Student: What surface does this minibinder cover on HslV, the ATP-dependent protease subunit?

The target is: MIKLFKGTTILCVRQENSVAMAGDGQVTLGDQIIKAGARKVRRLYKGKVLAGFAGSTADAMTLLERFEARLEENSGDLMRAAVSLVKEWRLDRALRKLEALMLVADEEHTLLLSGAGDVLEPENNVAAIGSGAGFALAAARAFMESSDKKASDIARRAIEIAADICIYTDKEITVEVIGE

The starting binder is: NARLEFLREMLADAREFVGDPKLYIGMLFSIHHEANKYLPSNPALAGVAAEVEADLRASAGHPVFEEKLAFYRQVLGPDSRAAKGLLAIKEAQ

Predicted structure:
Amino acid sequence: MIKLFKGTTILCVRQENSVAMAGDGQVTLGDQIIKAGARKVRRLYKGKVLAGFAGSTADAMTLLERFEARLEENSGDLMRAAVSLVKEWRLDRALRKLEALMLVADEEHTLLLSGAGDVLEPENNVAAIGSGAGFALAAARAFMESSDKKASDIARRAIEIAADICIYTDKEITVEVIGE
Amino acid sequence: NARLEFLREMLADAREFVGDPKLYIGMLFSIHHEANKYLPSNPALAGVAAEVEADLRASAGHPVFEEKLAFYRQVLGPDSRAAKGLLAIKEAQ
Repeated sequence: MIKLFKGTTILCVRQENSVAMAGDGQVTLGDQIIKAGARKVRRLYKGKVLAGFAGSTADAMTLLERFEARLEENSGDLMRAAVSLVKEWRLDRALRKLEALMLVADEEHTLLLSGAGDVLEPENNVAAIGSGAGFALAAARAFMESSDKKASDIARRAIEIAADICIYTDKEITVEVIGE
Repeated sequence: NARLEFLREMLADAREFVGDPKLYIGMLFSIHHEANKYLPSNPALAGVAAEVEADLRASAGHPVFEEKLAFYRQVLGPDSRAAKGLLAIKEAQ
């Protein structure tokens, strides 16, 4: 009862002093493309937080507005804001129905959030969500191990590679960056 | 010790939601991960880490625990410290 929308790949790459988040623009339902050009990555909290969302645009806007309110209440503390959002997401009947994953990042932390109570910090400076996540993650790891590319270049190029493989990923890529 | 206070607040919050296993166990996993990440540099966290581990052990038989563990292994990888720690808790049952 999960997969509301499949056409999303979001990738977050962290380097020494920077973090980049990239997302494709395709939205699908089943095997059909129903929208292209969607922006799935946003800057929040005066540009100090990046957020990427896998789900409908309407659901994304709702959750992003709620998350920004939690960031303001918590003076930009990413973990406190994330926990507050996940509780609200689970407990509010209108939000509870939204099946999605969300990546958020600031200067210091990257977190994966779910409507099922999850707040997770990846260990290896890369995280991905959505249908092309595995492809994008593998490509990003390879670039990080074998190149001097900036985080933003890695994120964009990895999603381009995922788009060559995953029918649910396109090359209309949005990239947001902190620290470059 | 602001991190200790935060984690105790999170644990108290989590314990109010034992009737919603997805939220409860999810919050326990998050607290456990955060506590163990900072424990080497913040020994004051040992008490709350132990309390969270006890709650996790008491929940290890719940189907949601297994669902979360499988999800975390998928998204963090089976070799992640968090996934291994949680698996060890389940296997100690």

Tutor: It covers a helix bearing both positive and hydrophobic side chains, plus a neighboring strand and loop with acidic groups and exposed backbone. All structures and binding outcomes here are computed, not measured.

Student: The first round changes the binder's Leu76 to Met, in helix 4. What happens?

Tutor: It is predicted to improve binding and is kept. Leucine rests on the target's Pro122, whereas methionine reaches Glu121 and Glu123. The binder's Val75 and Ser80 also gain contacts, so the benefit may involve its neighbors.

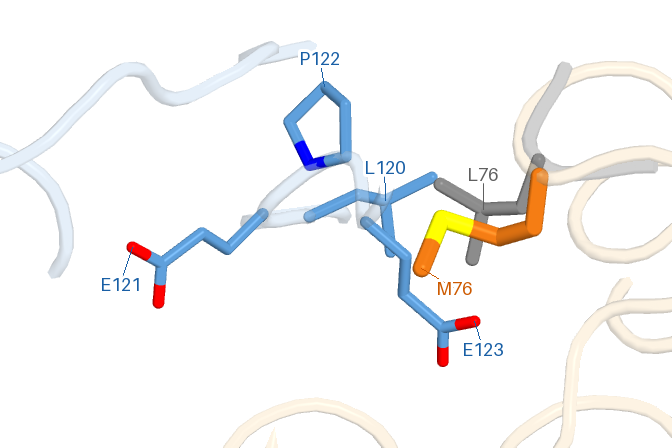
Leu76 to Met, with the old side chain gray, the new one orange and target residues Leu120 to Glu123 blue. Dashes in these pictures mark polar contacts in a single prediction; only those that persist from model to model count as bonds in the text.

Student: What about Lys22 to Gln with Met27 to Gln, in helix 2?

Tutor: Predicted affinity increases, and both join the best design so far. Gln22 still lies against the target's Arg90, without lysine's like charge. Position 27 trades packing on the target's Lys87 for a hydrogen bond to its Gly117 backbone. Either could help.

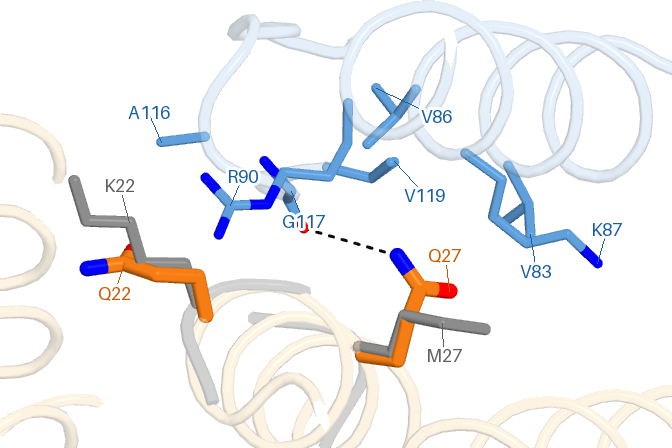
Lys22 to Gln and Met27 to Gln, near target Lys87, Arg90 and Gly117.

Student: And Phe6 to Ile, in helix 1?

Tutor: That is predicted to bind far worse. The ring spans the target's Met79 and Arg80, but isoleucine meets only Arg80, probably because it is shorter.

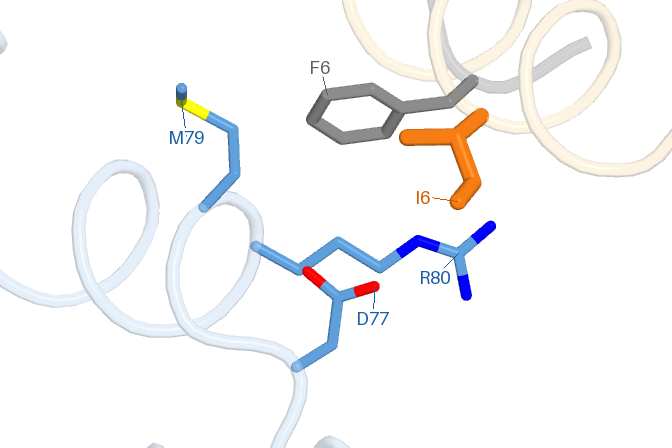
Phe6 to Ile, beside target Asp77, Met79 and Arg80.

Student: How do Phe17 to Glu, Glu34 to Asp and Ala82 to Val fare together?

Tutor: They come out far behind in the prediction. Position 17 exchanges hydrophobic contact with the target's Leu91 for a salt bridge to Lys87. Asp34 still faces a like charge, the target's Glu121, and Val82 adds packing on its Glu123. Uncovering Leu91 is a plausible cost, though it isn't isolated.

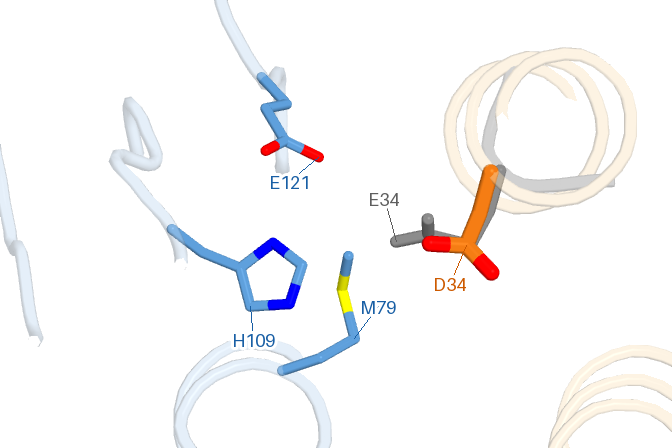
Glu34 to Asp, with target Met79, His109 and Glu121.

Student: Suppose we change Asp20 to Trp, in a loop, and Met76 to Asn?

Tutor: Predicted affinity is much lower. The salt bridge to the target's Arg90 disappears, and tryptophan only grazes Leu91 and Arg96. Asn76 hydrogen-bonds to the target's Glu123 backbone but covers less of that loop. Either loss could matter.

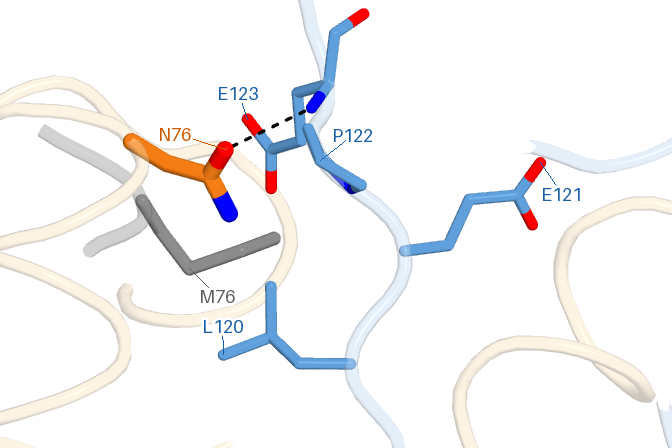
Met76 to Asn, beside target Leu120 to Glu123.

Student: What does Gly26 to Asn do in helix 2?

Tutor: It is predicted to impair binding severely. Glycine sits just off the target's Gly117. Asparagine bonds to the neighboring Ala116 backbone, but the binder shifts, and its Leu23 leaves the target's Lys87 and Leu91. There seems to be little room for a side chain.

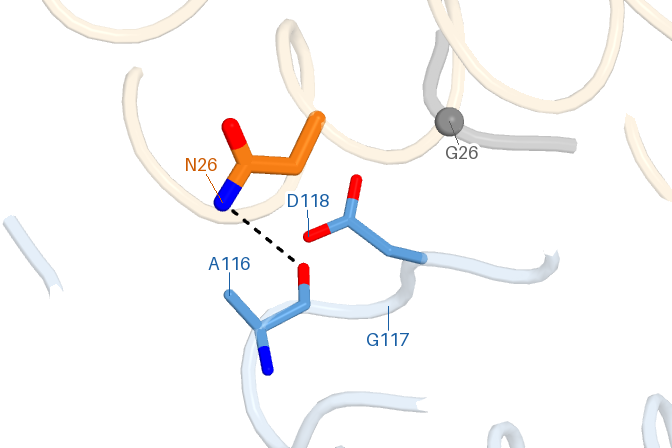
Gly26 to Asn, opposite target Ala116, Gly117 and Asp118.

Student: And Glu9 to Tyr, in helix 1?

Tutor: Predicted affinity decreases sharply. Glutamate forms a salt bridge with the target's Arg80, while neutral tyrosine merely brushes Lys87. That charge pair appears important.

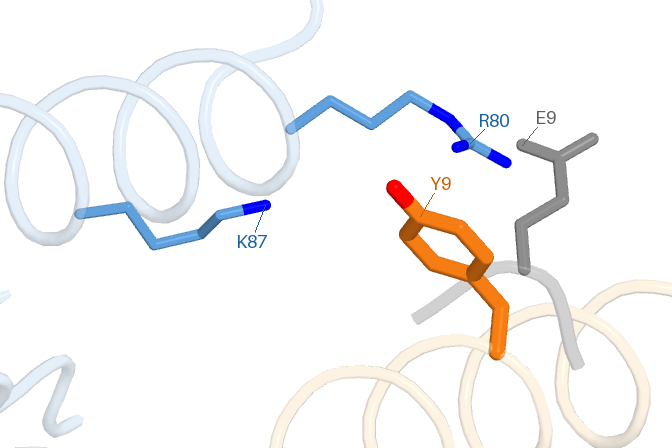
Glu9 to Tyr, with target Arg80 and Lys87.

Student: How about Phe6 to Tyr with Ser80 to Pro?

Tutor: The pair is predicted to bind worse. Tyr6 gains a hydrogen bond to the target's Asp77 but leaves Met79. Proline, in a binder loop, lacks serine's hydrogen bond to the target's Glu123. Hydrophobic contacts also rearrange elsewhere, so the cause is unclear.

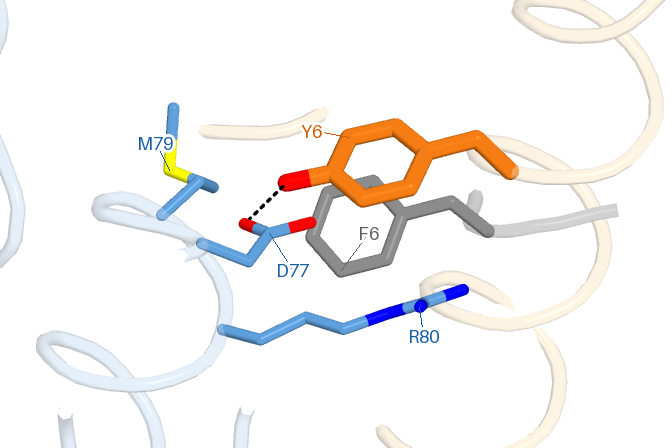
Phe6 to Tyr, beside target Asp77, Met79 and Arg80.

Student: This round combines Glu9 to Asp, Gln22 to Asn and Gly26 to His. What follows?

Tutor: It comes out far behind in the prediction. The model cannot place the binder reliably, so there are no new contacts to interpret. Shorter side chains might miss the target's Arg80 and Arg90, and histidine might crowd its Gly117, but that is conjecture.

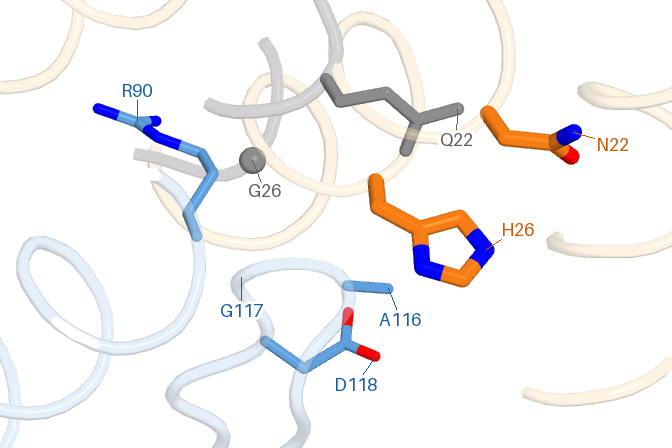
Gly26 to His and Gln22 to Asn, with target Arg90 and Ala116 to Asp118.

Student: What about Met10 to Arg, in helix 1?

Tutor: Predicted affinity is higher, and Arg10 is carried forward. Both residues lie against the target's Val83, arginine presumably using its hydrocarbon stem. Elsewhere, the binder's Ser30 gains packing on the target's Val119, and the binder's Glu34 is no longer close to the target's like-charged Glu121. The benefit may be indirect.

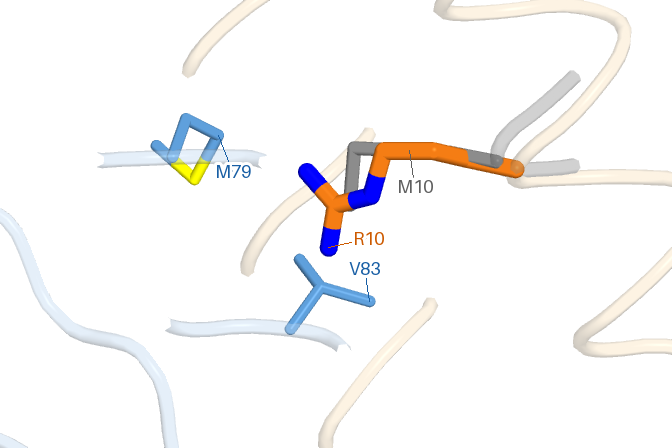
Met10 to Arg, near target Met79 and Val83.

Student: What if we return Met76 to Leu?

Tutor: Predicted affinity is about the same, so methionine stays. Leucine touches the target's Leu120 instead of Glu121 through Glu123. In this background, either arrangement seems to serve.

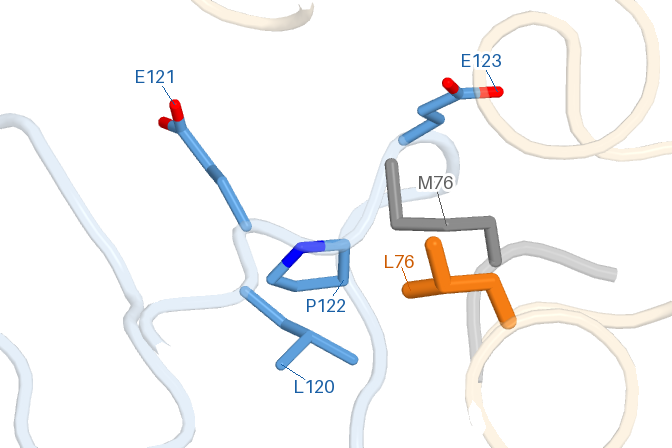
Met76 to Leu, beside target Leu120 to Glu123.

Student: And Glu5 to Arg with Ala82 to Gln?

Tutor: They come out roughly level in the prediction, and neither is kept. Position 5 has no lasting target contact either way. Position 82, in helix 5, holds the target's Glu123 through its own backbone, which needs no particular side chain.

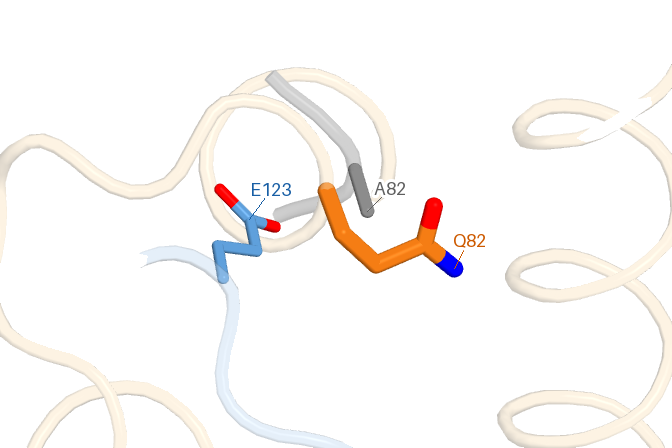
Ala82 to Gln, next to target Glu123.

Student: How do Phe6 to Gly, Gln22 to Glu and Met76 to Val do?

Tutor: Together they are predicted to impair binding. Glycine gives up the target's Met79 and Arg80, and valine hardly reaches the loop around its Pro122. Glu22 stays against the target's Arg90 without forming a salt bridge. Lost packing is a likely explanation, though no edit is isolated.

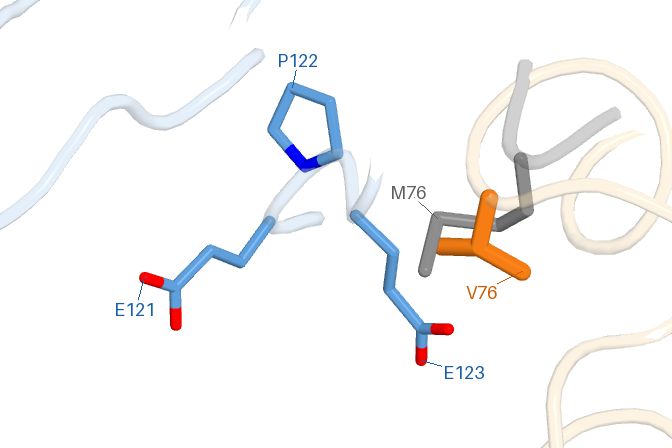
Met76 to Val, with target Glu121, Pro122 and Glu123.

Student: What about Gln27 to Lys alone?

Tutor: It is predicted to bind much worse. The hydrogen bond to the target's Gly117 backbone goes, and lysine only skims Gly117 and Lys87. A neutral amide probably suits this spot better than another positive charge.

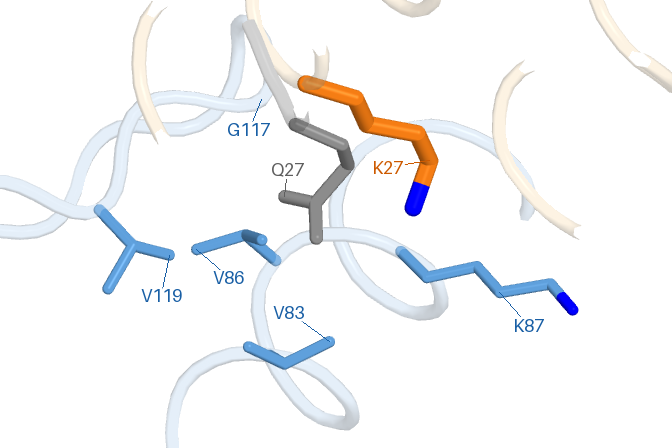
Gln27 to Lys, among target Val83, Lys87 and Gly117.

Student: And Phe6 to Trp, Gln27 to Trp and Ser80 to Asn?

Tutor: Predicted affinity decreases greatly. Both tryptophans keep the earlier contacts and add the target's Val83, while Asn80 touches its Glu123 without serine's hydrogen bond. The binder's Leu23 and Val75 lose hydrophobic contacts, so bulk may disturb the fit, but the contacts don't clearly explain so large a drop.

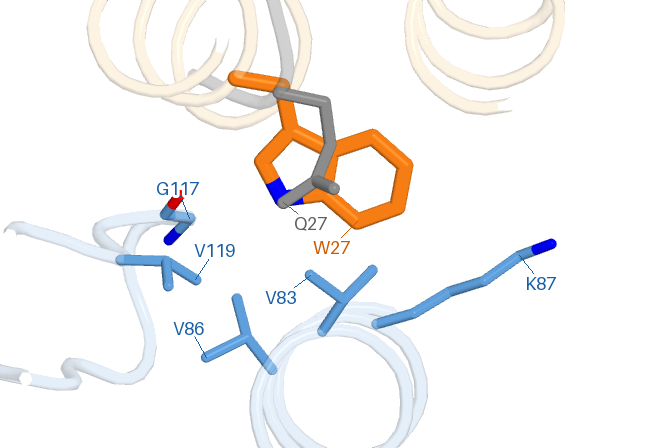
Gln27 to Trp, among target Val83, Lys87 and Gly117.

Student: What happens with Tyr72 to Val, Met76 to Leu and Ala82 to Gln?

Tutor: This comes out ahead in the prediction and becomes the best design so far. Val72 keeps tyrosine's contact with the target's Leu120, and Leu76 settles on its Pro122. Gln82 retains the backbone bond and adds hydrogen bonds to the target's Glu123 and Glu121 backbone. Leu76 and Gln82 bring no gain in their separate earlier rounds, so either Val72 or the combination may be responsible.

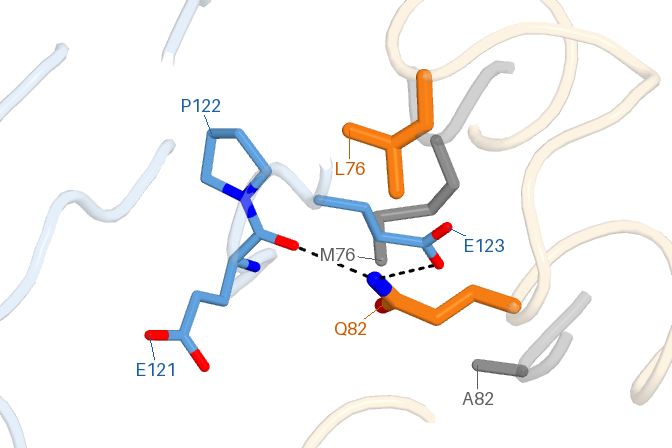
Met76 to Leu and Ala82 to Gln, beside target Glu121 to Glu123.

Student: And Gln27 to Tyr with Ser30 to Trp?

Tutor: Predicted affinity is lower. Hydrogen bonds to the target's Gly117 and Val119 backbone give way to packing around its Met79 and a bond to Glu121. The binder shifts, and its Phe6 and Arg10 lose their packing partners. The rings may be too large for the original fit.

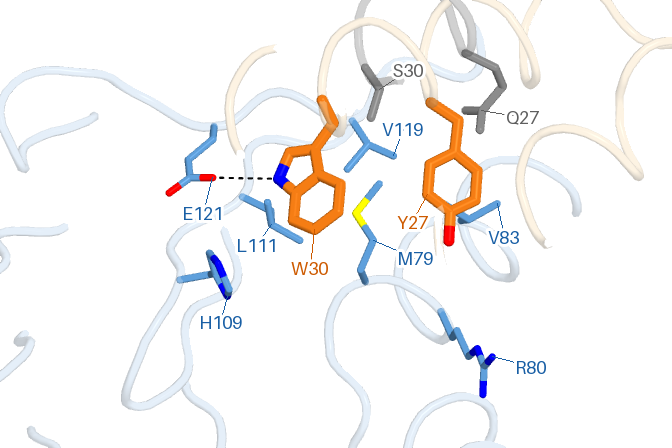
Gln27 to Tyr and Ser30 to Trp, with target Met79, Val83, His109 and Glu121.

Student: Which design ranks highest overall?

Tutor: The best is: NARLEFLRERLADAREFVGDPQLYIGQLFSIHHEANKYLPSNPALAGVAAEVEADLRASAGHPVFEEKLAFVRQVLGPDSRQAKGLLAIKEAQ

It differs from the start by Arg10, Gln22, Gln27, Val72 and Gln82, and is predicted to bind far better, with a confidently modeled interface.

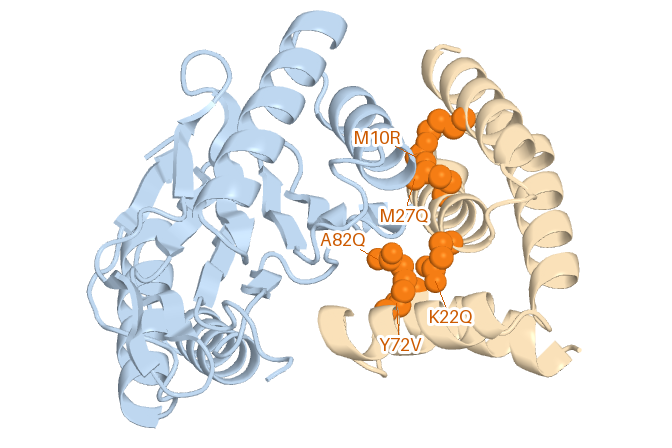
The final complex, with the target pale blue, the binder pale orange and side chains that differ from the start as orange spheres.

Student: So what does this target want from a binder?

Tutor: Along the target's helix, the predictions favor acidic binder residues at 9, 13 and 20, facing its Arg80, Lys87 and Arg90. Between them, the binder's Phe6, Arg10, Phe17 and Leu23 supply packing, with neutral Gln22 nearby.

Along the target's strand and loop, they favor glycine at binder position 26 and modest polar side chains at 27 and 30 that bond to exposed backbone. Hydrophobic binder residues at 71, 72 and 76 cover the target's Leu120 and Pro122, while Gln82 bonds to the flanking glutamates, though several of these preferences are never tested alone.

The predictions argue against shrinking the binder's Phe6, breaking its salt bridges, placing lysine at 27 or crowding the target-facing side of helix 2. A new contact may count for little when it displaces those already there.